User: I want to learn what makes an antibody better against Beta-toxin Am IT, a small scorpion toxin. Here are the sequences, numbered sequentially along each chain.

Target: EHGYLLDKYTGCKVWCVINNESCNGECNKRRGGYYGYCYFWKLACYCQGARKSELWNYKTNKCKS

Starting antibody, heavy and light variable domains: VH: QVQLVQSGAEVKKPGSSVKVSCKASGGTSSKYVVSWVRQAPGQGLEWMGWILNIRSITNYAQKFQGRVIITADESSNTAYMELNSLKSEDTAVYYCAKFVVDDDGSDDDDDGIQKTIWGQGTMVTVSS VL: DIVLTQTPLSLPVSLGDQASISCRSSQSLVNRQQLERFHWYLQKPGQSPKLLIYKVSNRASGVPDRFSGSGSGTDFTLKISRVEAEDLGVYFCSQGNENHRFTFGAGTKLELK

Folding the sequences together gives this model.
Amino acid sequence: EHGYLLDKYTGCKVWCVINNESCNGECNKRRGGYYGYCYFWKLACYCQGARKSELWNYKTNKCKS
Amino acid sequence: QVQLVQSGAEVKKPGSSVKVSCKASGGTSSKYVVSWVRQAPGQGLEWMGWILNIRSITNYAQKFQGRVIITADESSNTAYMELNSLKSEDTAVYYCAKFVVDDDGSDDDDDGIQKTIWGQGTMVTVSS
Amino acid sequence: DIVLTQTPLSLPVSLGDQASISCRSSQSLVNRQQLERFHWYLQKPGQSPKLLIYKVSNRASGVPDRFSGSGSGTDFTLKISRVEAEDLGVYFCSQGNENHRFTFGAGTKLELK
């Protein structure tokens, strides 16, 4: 699946500004993760090929800001 | 309803500096980016740089590197763009544009680019 | 830096005409990340620019369905199926590189004949 990486500690999306390599590294650490990059307009790491449980979901969002 | 209000028009001499303000009315977001774009009379748009308020991370266009300083003041909800060593070709309307990131569980369909708001523009005239 | 070349620079039309605006990129934009950073803006006379089309082909909120965007590689197109008076103004394509340094095309002025 494709989507924004879940930070399981905070419940938020994994944050970034412009560092695509960092986001790719975070994506590759996830089960099934293939390729990741930083999506500027959300300031969040987007990951291709990750398991659904590794991805942030609006309906189950637990992020507190 | 958030609005961006920029400071008033300025007339400057070559060699001087200008600092344009961009104040958001309202808004509660903790993460945002403010971009600055200028437009010379009868010309197109030229991106100058942006600032992310968190940690004051900036990115400047190479053309303006060393001449532009973009800052943000959280207490006043205001961003600033300062352009130094002004020349006549710096005569332009200067726009700010802001988008915010909402981490509080808002609808995932929102996209920062669609939520971007623009200031009204500030005319800066550089003349002898 | 990526250069965007818009054609035509001026596009005179009659109301009801179909209009087509081209934007050519100096570098090929083919992958998802590159295309996600390609947008179109409209600036009406005396106004700030406003987002029109984002990510190549998605209409911004409130934009009528007579506007469409398409393209990949070096060639991108904005089409207006039937021009209305409110569509007059200057259209800009834009893109961002991997470090989110942005560039704009020079603009296409859509104006009445």
């Amino acid at each position: 699946e494709h989507g924004y990486l879940l930070d399981k500690y905070t419940g938020c999306k994994v944050w970034c500004v412009i560092n695509n390599e960092s986001c790719n590294g975070e994506c590759n650490k996830r089960r099934g993760g293939y390729y990741g990059y930083c999506y500027f307009w959300k300031l969040a790491c987007y990951c291709q090929g990750a398991r659904k449980s590794e991805l942030w979901n609006y309906k189950t969002n637990k992020c507190k800001s | 309803q958030v609005q961006l209000v920029q400071s008033g028009a300025e007339v400057k001499k070559p060699g001087s500096s200008v600092k344009v303000s961009c104040k958001a009315s309202g808004g509660t977001s903790s993460k945002y980016v403010v971009s600055w774009v200028r437009q010379a009379p009868g010309q197109g748009l030229e991106w100058m740089g942006w600032i992310l308020n968190i940690r004051s991370i900036t990115n400047y266009a190479q053309k303006f590197q060393g001449r532009v300083i973009i800052t943000a003041d959280e207490s006043s909800n205001t961003a600033y763009m300062e352009l130094n060593s002004l020349k006549s070709e710096d005569t332009a309307v200067y726009y700010c544009a802001k988008f915010v990131v909402d981490d509080d569980g808002s609808d995932d369909d929102d996209d920062g680019i669609q939520k971007t708001i623009w200031g009204q523009g500030t005319m800066v005239t550089v003349s002898s | 830096d990526i250069v965007l070349t818009q054609t035509p620079l001026s596009l005179p039309v009659s109301l009801g005409d179909q209009a087509s605006i081209s934007c050519r990129s100096s570098q090929s934009l083919v992958n998802r990340q590159q295309l996600e950073r390609f947008h179109w803006y409209l600036q009406k006379p005396g106004q700030s620019p406003k987002l029109l089309i984002y990510k190549v082909s998605n209409r911004a909120s409130g934009v009528p369905d007579r506007f469409s965007g398409s393209g990949s590689g070096t060639d991108f197109t904005l089409k207006i199926s039937r021009v209305e008076a409110e569509d007059l103004g200057v259209y800009f394509c834009s893109q961002g590189n991997e470090n989110h340094r942005f560039t704009f095309g020079a603009g296409t002025k859509l104006e009445l004949k």

How does this design sit on the toxin?

Expert: Everything here, structures and rankings alike, is computed, and experiments could disagree. In the model, both chains close around a strand and loop of the toxin running from Tyr37 to Leu43. Heavy-chain Phe99, in the CDR-H3 loop, packs on the target's Phe40 and Trp41, while heavy-chain Val101 lies against Lys42 and Leu43. Heavy-chain Trp50 and Leu52, in CDR-H2, reach the target's Val17. Several aspartates in CDR-H3 sit near the target's lysines, Lys13 and Lys42. On the light chain, Arg32, Gln33 and Glu36 of CDR-L1 hydrogen-bond to target tyrosines, and His100 and Phe102 of CDR-L3 cover Phe40. This design is the first baseline.

User: Take heavy-chain glycine 105 to tyrosine, together with heavy-chain threonine 116 to proline. What happens?

Expert: Both sites are in CDR-H3 and make only glancing contact: Gly105 with the target's Tyr58 and Asn61, Thr116 with its Trp41. The variant ranks worse in the predictions, so the baseline stays. The model offers no reliable placement for the new side chains, so contacts can't explain the drop. One possibility is that tyrosine is simply too bulky where glycine fitted.

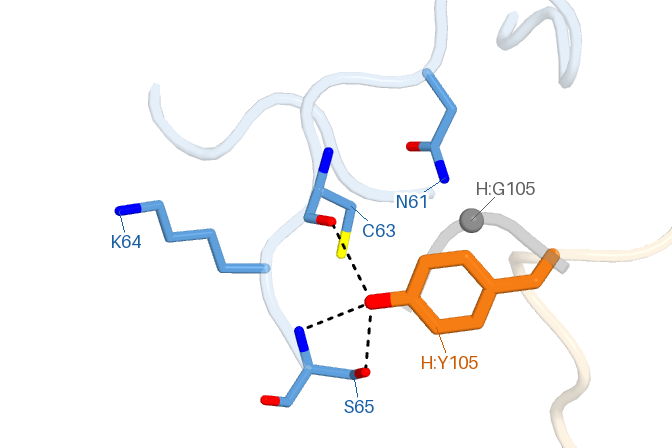
Heavy-chain glycine 105 to tyrosine, with the old side chain gray, the new one orange, and target residues Asn61, Cys63, Lys64 and Ser65 blue. Only one of the repeated predictions is pictured each time, with dashes for its possible hydrogen bonds; the text counts only contacts that most of the models share.

User: What about heavy-chain aspartate 104 to proline with light-chain arginine 32 to serine?

Expert: Asp104 only skims the target's Asn61, Cys63 and Ser65. Arg32 does more, hydrogen-bonding to the target's Tyr46 and packing against its ring. With both edits, the design is a poorer predicted binder, and the baseline is unchanged. The variant's pose is too uncertain to read contacts from. Serine is much shorter than arginine, so it probably can't reach Tyr46 in the same way, though the proline may share the blame.

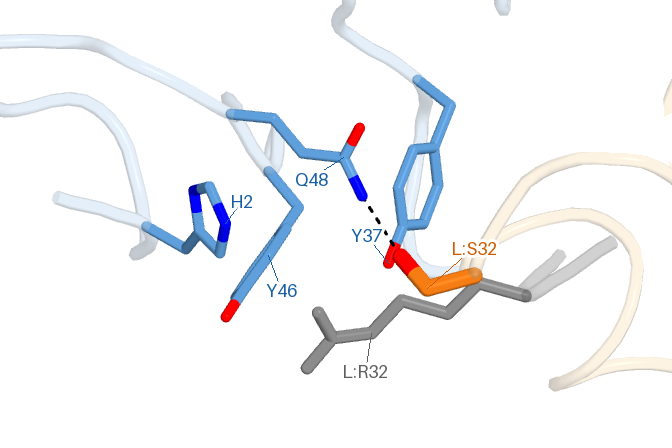
Light-chain arginine 32 to serine, near target residues His2, Tyr37, Tyr46 and Gln48.

User: Suppose light-chain arginine 32 becomes isoleucine instead, alongside heavy-chain glycine 112 to serine.

Expert: Arg32 has the same hold on the target's Tyr46 as before. Gly112, in CDR-H3, pairs backbone to backbone with the target's Trp41. This variant underperforms in silico, and the baseline stands. Again there is no dependable pose. Isoleucine has bulk but no hydrogen-bonding group, so losing the polar link to Tyr46 is a plausible cause; the Gly112 edit can't be ruled out.

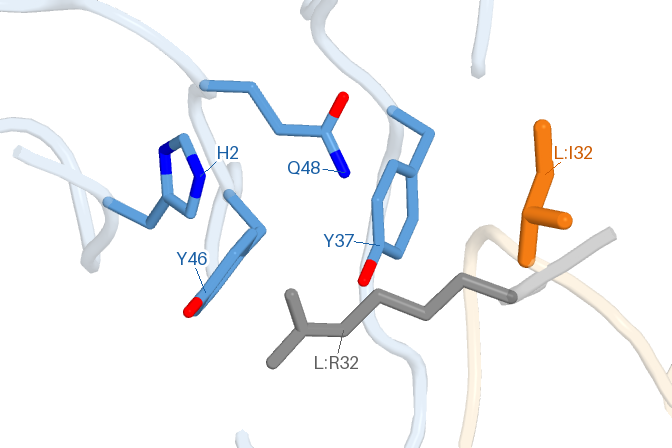
Light-chain arginine 32 to isoleucine, with His2, Tyr37, Tyr46 and Gln48 of the target.

User: Now heavy-chain leucine 52 to tyrosine, plus heavy-chain aspartate 107 to proline.

Expert: Leu52 packs on the target's Val17, and Asp107 rests against its Tyr58. Together the edits are predicted to strengthen binding, so both carry forward into a new baseline. Tyr52 still covers Val17 and now also packs on Trp15 and Leu43, while Pro107 keeps the contact with Tyr58. The larger aromatic side chain likely helps by covering more nonpolar surface, but the pair was tried only together.

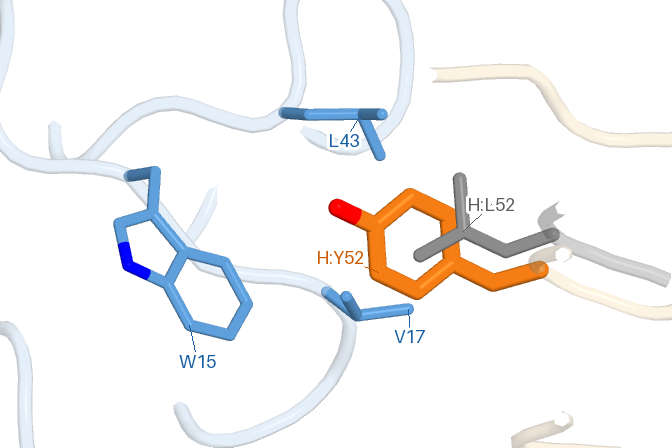
Heavy-chain leucine 52 to tyrosine, beside target residues Trp15, Val17 and Leu43.

User: On that baseline, try heavy-chain phenylalanine 99 to isoleucine and heavy-chain aspartate 110 to glutamine.

Expert: Phe99 packs on the target's Phe40, Trp41 and Leu43, and Asp110 hydrogen-bonds to Lys42 through its backbone. The variant ranks far worse in the predictions; the baseline holds. Ile99 keeps only Trp41, and Gln110 merely grazes Lys42. Light-chain Lys55 also lets go of Tyr39, although light-chain His39 picks up Trp41. A smaller side chain without a ring probably fills this aromatic patch poorly, but the glutamine edit may contribute.

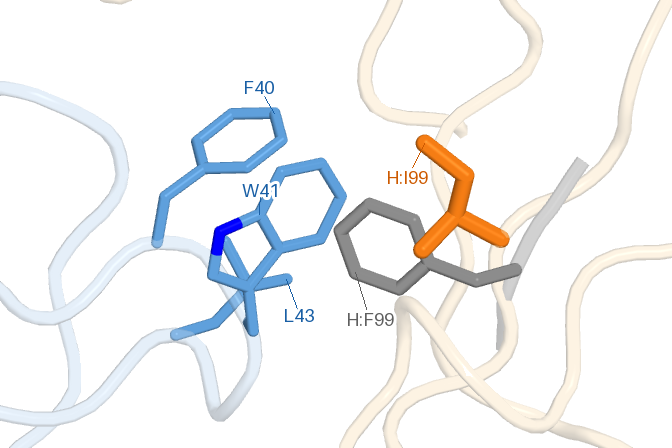
Heavy-chain phenylalanine 99 to isoleucine, with Phe40, Trp41 and Leu43 of the target.

User: And heavy-chain aspartate 103 to tyrosine with heavy-chain glycine 112 to tyrosine?

Expert: Asp103 makes a backbone hydrogen bond to the target's Ser65, and Gly112 has its backbone pairing with Trp41. Computed binding falls sharply, leaving the baseline as it was. No trustworthy pose comes with the result, so the contacts are silent on why. A bulky side chain at 112 could crowd the close backbone pairing there, though either edit might be responsible.

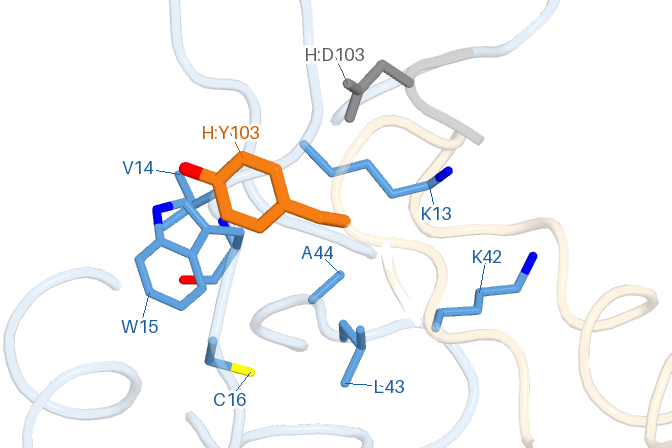
Heavy-chain aspartate 103 to tyrosine, laid onto the earlier design's pose near target residues Lys13, Val14, Trp15, Cys16, Lys42, Leu43 and Ala44.

User: Turning to CDR-L3, what do light-chain glutamate 98 to glycine and light-chain histidine 100 to phenylalanine do?

Expert: Glu98 hydrogen-bonds to the target's Asn20 through its backbone, and His100 packs on Ile18 and Phe40. The pair is predicted to weaken binding by a large margin, so neither edit is kept. The new side chains have no confident placement. Glycine makes a loop more flexible, which might unsettle this one, but the prediction doesn't separate that from the loss of histidine.

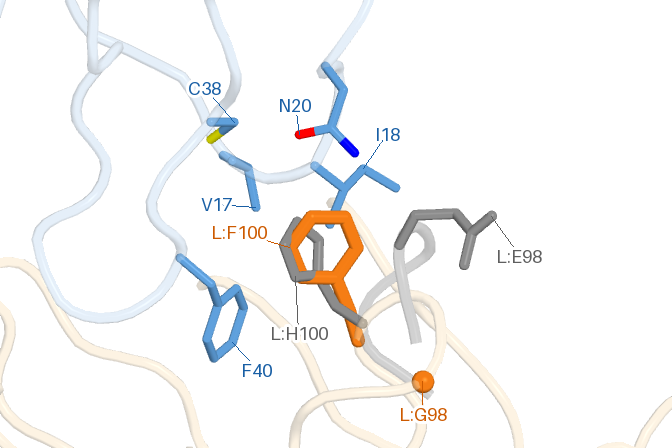
Light-chain glutamate 98 to glycine and histidine 100 to phenylalanine, near target residues Val17, Ile18, Asn20, Cys38 and Phe40.

User: What if heavy-chain valine 101 becomes aspartate while light-chain arginine 32 becomes valine?

Expert: Val101 packs on the target's Lys42 and Leu43; Arg32 still bonds to and packs on Tyr46. This variant is a much poorer predicted binder, and the baseline remains. Asp101 only brushes Lys42 and loses Leu43, while Val32 has no lasting contact with the target. Light-chain His39 gains Trp41, without rescuing the ranking. An acid might seem suited to a lysine, but here its charge likely fits badly beside nonpolar Leu43. The loss at Arg32 clouds the picture.

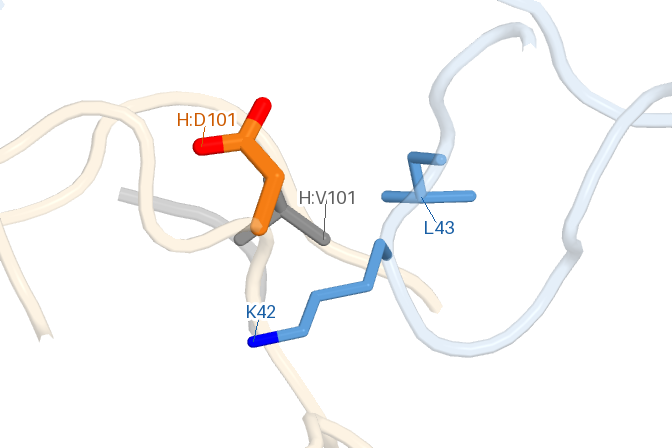
Heavy-chain valine 101 to aspartate, with Lys42 and Leu43 of the target.

User: Try two quieter positions: heavy-chain valine 100 to threonine and light-chain valine 30 to serine.

Expert: Neither valine has a steady contact with the toxin. The variant outperforms the baseline in silico, and both edits are carried forward. The new residues don't touch the target either. Instead, heavy-chain Asp111 and light-chain Arg37 and His39 now pack on Trp41. Swapping nonpolar for polar side chains may suit positions away from the interface, but the contacts don't show how these edits would cause the shift.

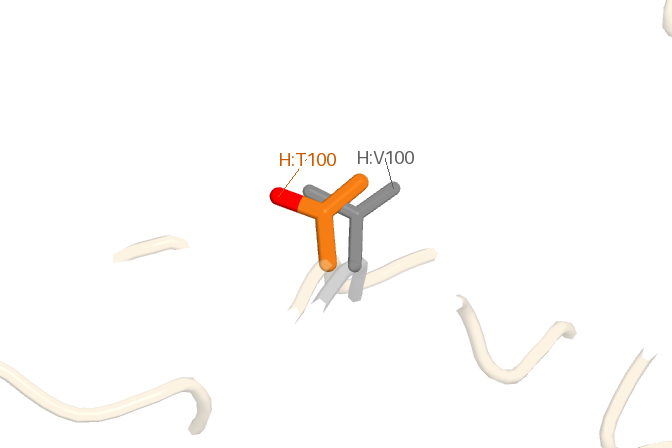
Heavy-chain valine 100 to threonine, where no target residue is close enough to be drawn.

User: With those in place, consider heavy-chain aspartate 108 to proline and heavy-chain aspartate 110 to tryptophan.

Expert: Both aspartates hydrogen-bond to the target's Lys42 through their backbones. The predicted ranking is about level with the baseline, which therefore stays. Pro108 gives up its bond to Lys42 but packs on Tyr58, and Trp110 keeps its own. Elsewhere, heavy-chain Phe99 loses Leu43, Val101 loses Lys42 and Asp103 loses Cys63. Gains and losses may roughly cancel.

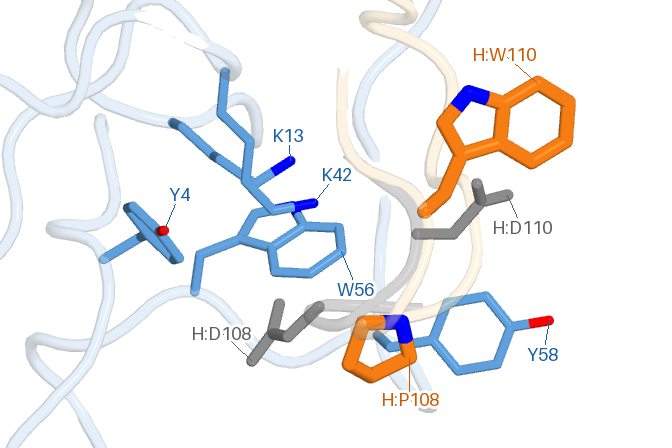
Heavy-chain aspartate 108 to proline and aspartate 110 to tryptophan, near target residues Tyr4, Lys13, Lys42, Trp56 and Tyr58.

User: How about light-chain arginine 32 to leucine, with light-chain glutamate 98 to tyrosine?

Expert: Arg32 now hydrogen-bonds to both Tyr37 and Tyr46 of the target and packs on Tyr46. Glu98 still holds Asn20 by its backbone. The combination ranks worse in the predictions and isn't adopted. Leu32 only skims the tyrosines and Gln48, whereas Tyr98 keeps the backbone bond and adds packing on Asn20. Leucine can't replace arginine's hydrogen bonds, the likeliest reason for the drop. Other contacts shift too: light-chain Gln33 loses its bond to Asn20, for instance.

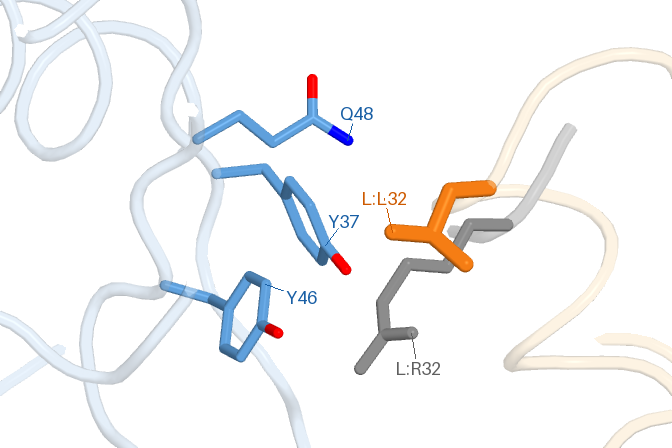
Light-chain arginine 32 to leucine, beside target residues Tyr37, Tyr46 and Gln48.

User: Does heavy-chain phenylalanine 99 to isoleucine fare differently when paired with heavy-chain aspartate 111 to tyrosine?

Expert: Phe99 covers the target's Phe40, Trp41 and Leu43. Asp111 hydrogen-bonds to Tyr39 and packs on Tyr39, Trp41 and Lys42. The variant is predicted to weaken binding greatly, so the baseline is retained. Ile99 keeps Phe40 and Trp41 but loses Leu43, and Tyr111 finds no lasting contact. Heavy-chain Asp109 picks up Tyr4 and Tyr39, which evidently doesn't compensate in the model. Losing the acid's bond to Tyr39 is one likely cost, alongside the weaker cover at 99.

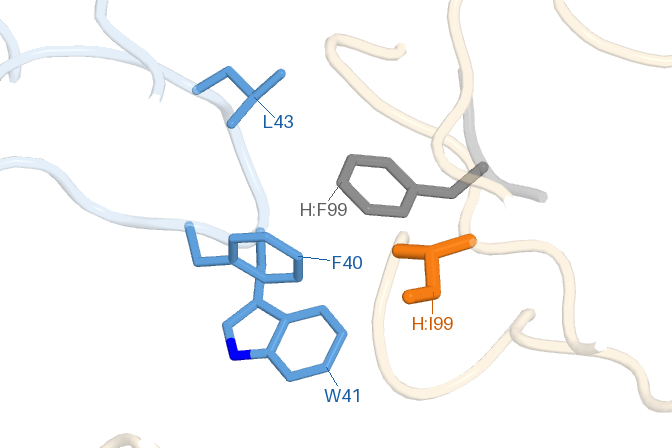
Heavy-chain phenylalanine 99 to isoleucine in the variant that also changes Asp111, with target residues Phe40, Trp41 and Leu43.

User: Next, heavy-chain arginine 55 to glycine and light-chain arginine 37 to tyrosine.

Expert: Arg55 barely meets the target's Trp15, while Arg37 packs on Trp41. Together the edits make a better predicted binder, and both join the baseline. Gly55 has no steady contact. Tyr37 of the light chain packs on the target's Tyr39, Phe40 and Trp41, and its side chain hydrogen-bonds to the backbone of Cys38 and Phe40. Tyrosine, both aromatic and polar, plausibly suits this patch, though the glycine edit came with it.

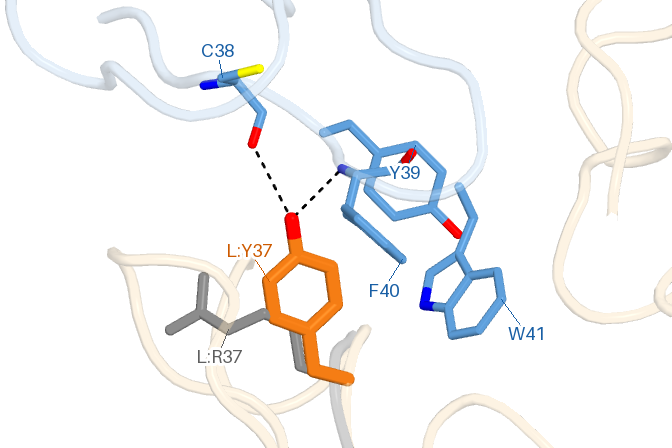
Light-chain arginine 37 to tyrosine, near Cys38, Tyr39, Phe40 and Trp41 of the target.

User: Could another ring serve at position 99? Take heavy-chain phenylalanine 99 to histidine, with heavy-chain aspartate 102 to alanine.

Expert: Phe99 packs on the target's Phe40 and Trp41; Asp102 has no steady contact. The variant ranks far worse in the predictions, and the baseline keeps its place. Yet His99 still packs on both residues and even bonds to the backbone of Phe40, so the contacts alone don't explain the fall. Histidine's greater polarity may suit this greasy patch less well, and the loss of Asp102 could matter too.

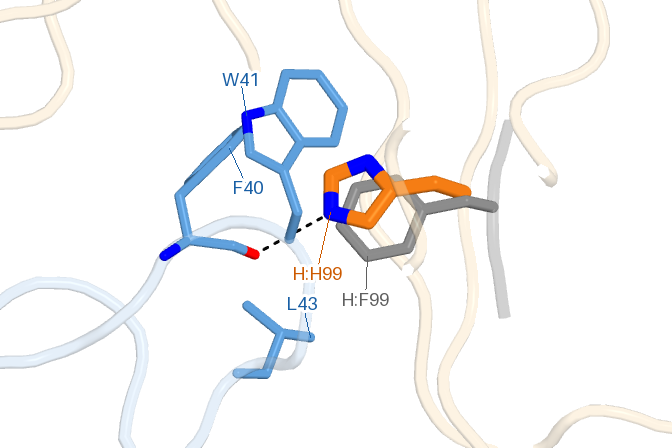
Heavy-chain phenylalanine 99 to histidine, with target residues Phe40, Trp41 and Leu43.

User: What about heavy-chain glycine 112 to isoleucine and light-chain glutamine 33 to valine?

Expert: Gly112 pairs backbone to backbone with the target's Trp41. Gln33 hydrogen-bonds to Asn20 and to the backbone of Cys38, and packs on Tyr37. In silico the variant underperforms badly, so it is set aside. Ile112 packs on Trp41 but loses the backbone pairing; Val33 keeps Tyr37 but neither hydrogen bond. Valine's side chain can't form such bonds, a probable part of the cost, with the change at 112 another candidate.

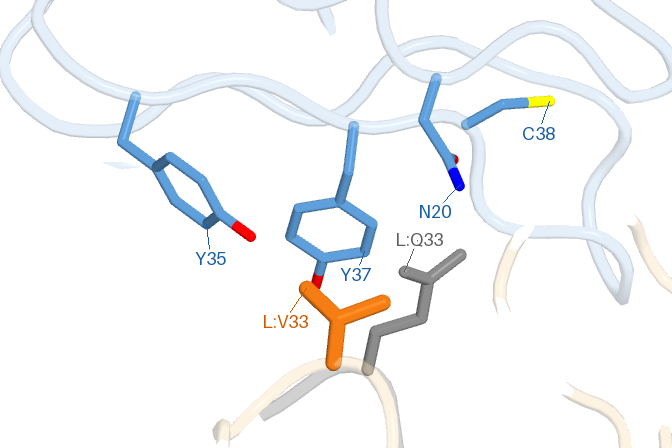
Light-chain glutamine 33 to valine, near target residues Asn20, Tyr35, Tyr37 and Cys38.

User: And heavy-chain tyrosine 52 to arginine with heavy-chain aspartate 111 to serine?

Expert: Tyr52 packs on the target's Trp15, Val17 and Leu43, and Asp111 bonds to Tyr39 while packing on Tyr39, Trp41 and Lys42. Predicted binding drops steeply, and the baseline survives. Arg52 touches the same residues as tyrosine did. Ser111, however, swaps its bond to Tyr39 for one to Lys42, and neighbouring Gly112 loses its backbone pairing with Trp41. The shorter, uncharged serine is a likely weak point, but the arginine isn't cleared.

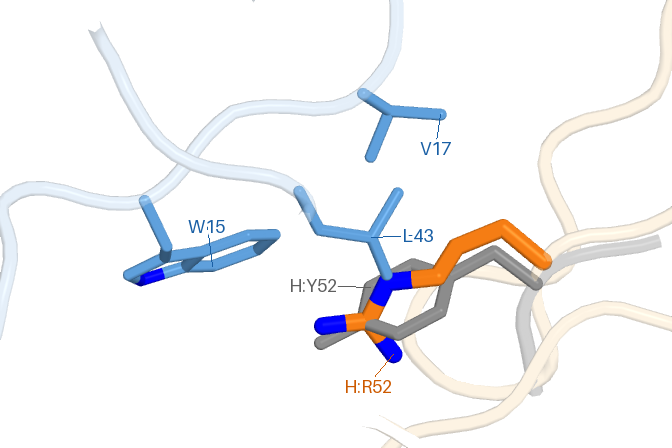
Heavy-chain tyrosine 52 to arginine, with Trp15, Val17 and Leu43 of the target.

User: Which design is best overall, and what does it carry?

Expert: The best is the current baseline, predicted to be a far better binder than the start. On the heavy chain it has Tyr52, Gly55, Thr100 and Pro107; on the light chain, Ser30 and Tyr37.

Best design, heavy and light variable domains: VH: QVQLVQSGAEVKKPGSSVKVSCKASGGTSSKYVVSWVRQAPGQGLEWMGWIYNIGSITNYAQKFQGRVIITADESSNTAYMELNSLKSEDTAVYYCAKFTVDDDGSPDDDDGIQKTIWGQGTMVTVSS VL: DIVLTQTPLSLPVSLGDQASISCRSSQSLSNRQQLEYFHWYLQKPGQSPKLLIYKVSNRASGVPDRFSGSGSGTDFTLKISRVEAEDLGVYFCSQGNENHRFTFGAGTKLELK

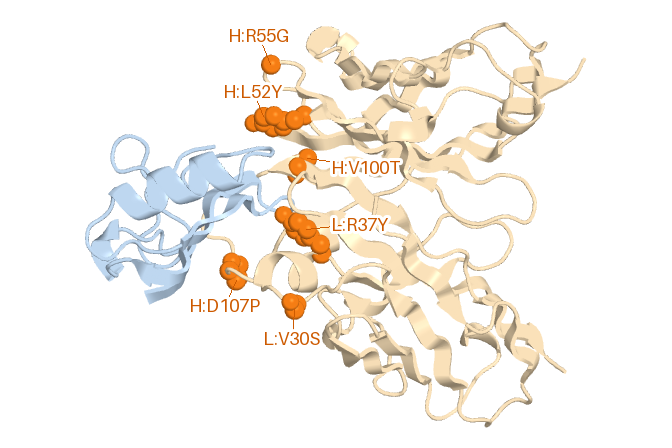
The whole final complex, with the target pale blue, the binder pale orange, and side chains that differ from the start shown as orange spheres.

User: So what does this toxin want from a binder?

Expert: The predictions favor broad, mostly nonpolar cover over the target's Phe40, Trp41 and Leu43, framed by well-placed polar contacts. Keep phenylalanine at heavy-chain 99: isoleucine and histidine both accompany large predicted losses. Keep valine at 101, and an aromatic at 52, where tyrosine spans Trp15, Val17 and Leu43. Light-chain 37 also favors tyrosine, which can pack and hydrogen-bond at once.

Around that core, light-chain Arg32 should stay long and able to hydrogen-bond to the target's tyrosines; serine, isoleucine, valine and leucine all come with poorer rankings. Light-chain Gln33 appears useful for its polar side chain, and heavy-chain Asp111 for its link to Tyr39. At heavy-chain 112, keep glycine and its backbone pairing with Trp41, since every larger residue tried there coincides with a loss.

Avoid trimming the aromatic cover, placing an acid at 101, or assuming that a preserved contact preserves binding. Because edits came in pairs, these are leanings rather than isolated effects. Least explained are Thr100 and Ser30, which arrive with a predicted gain yet never touch the toxin.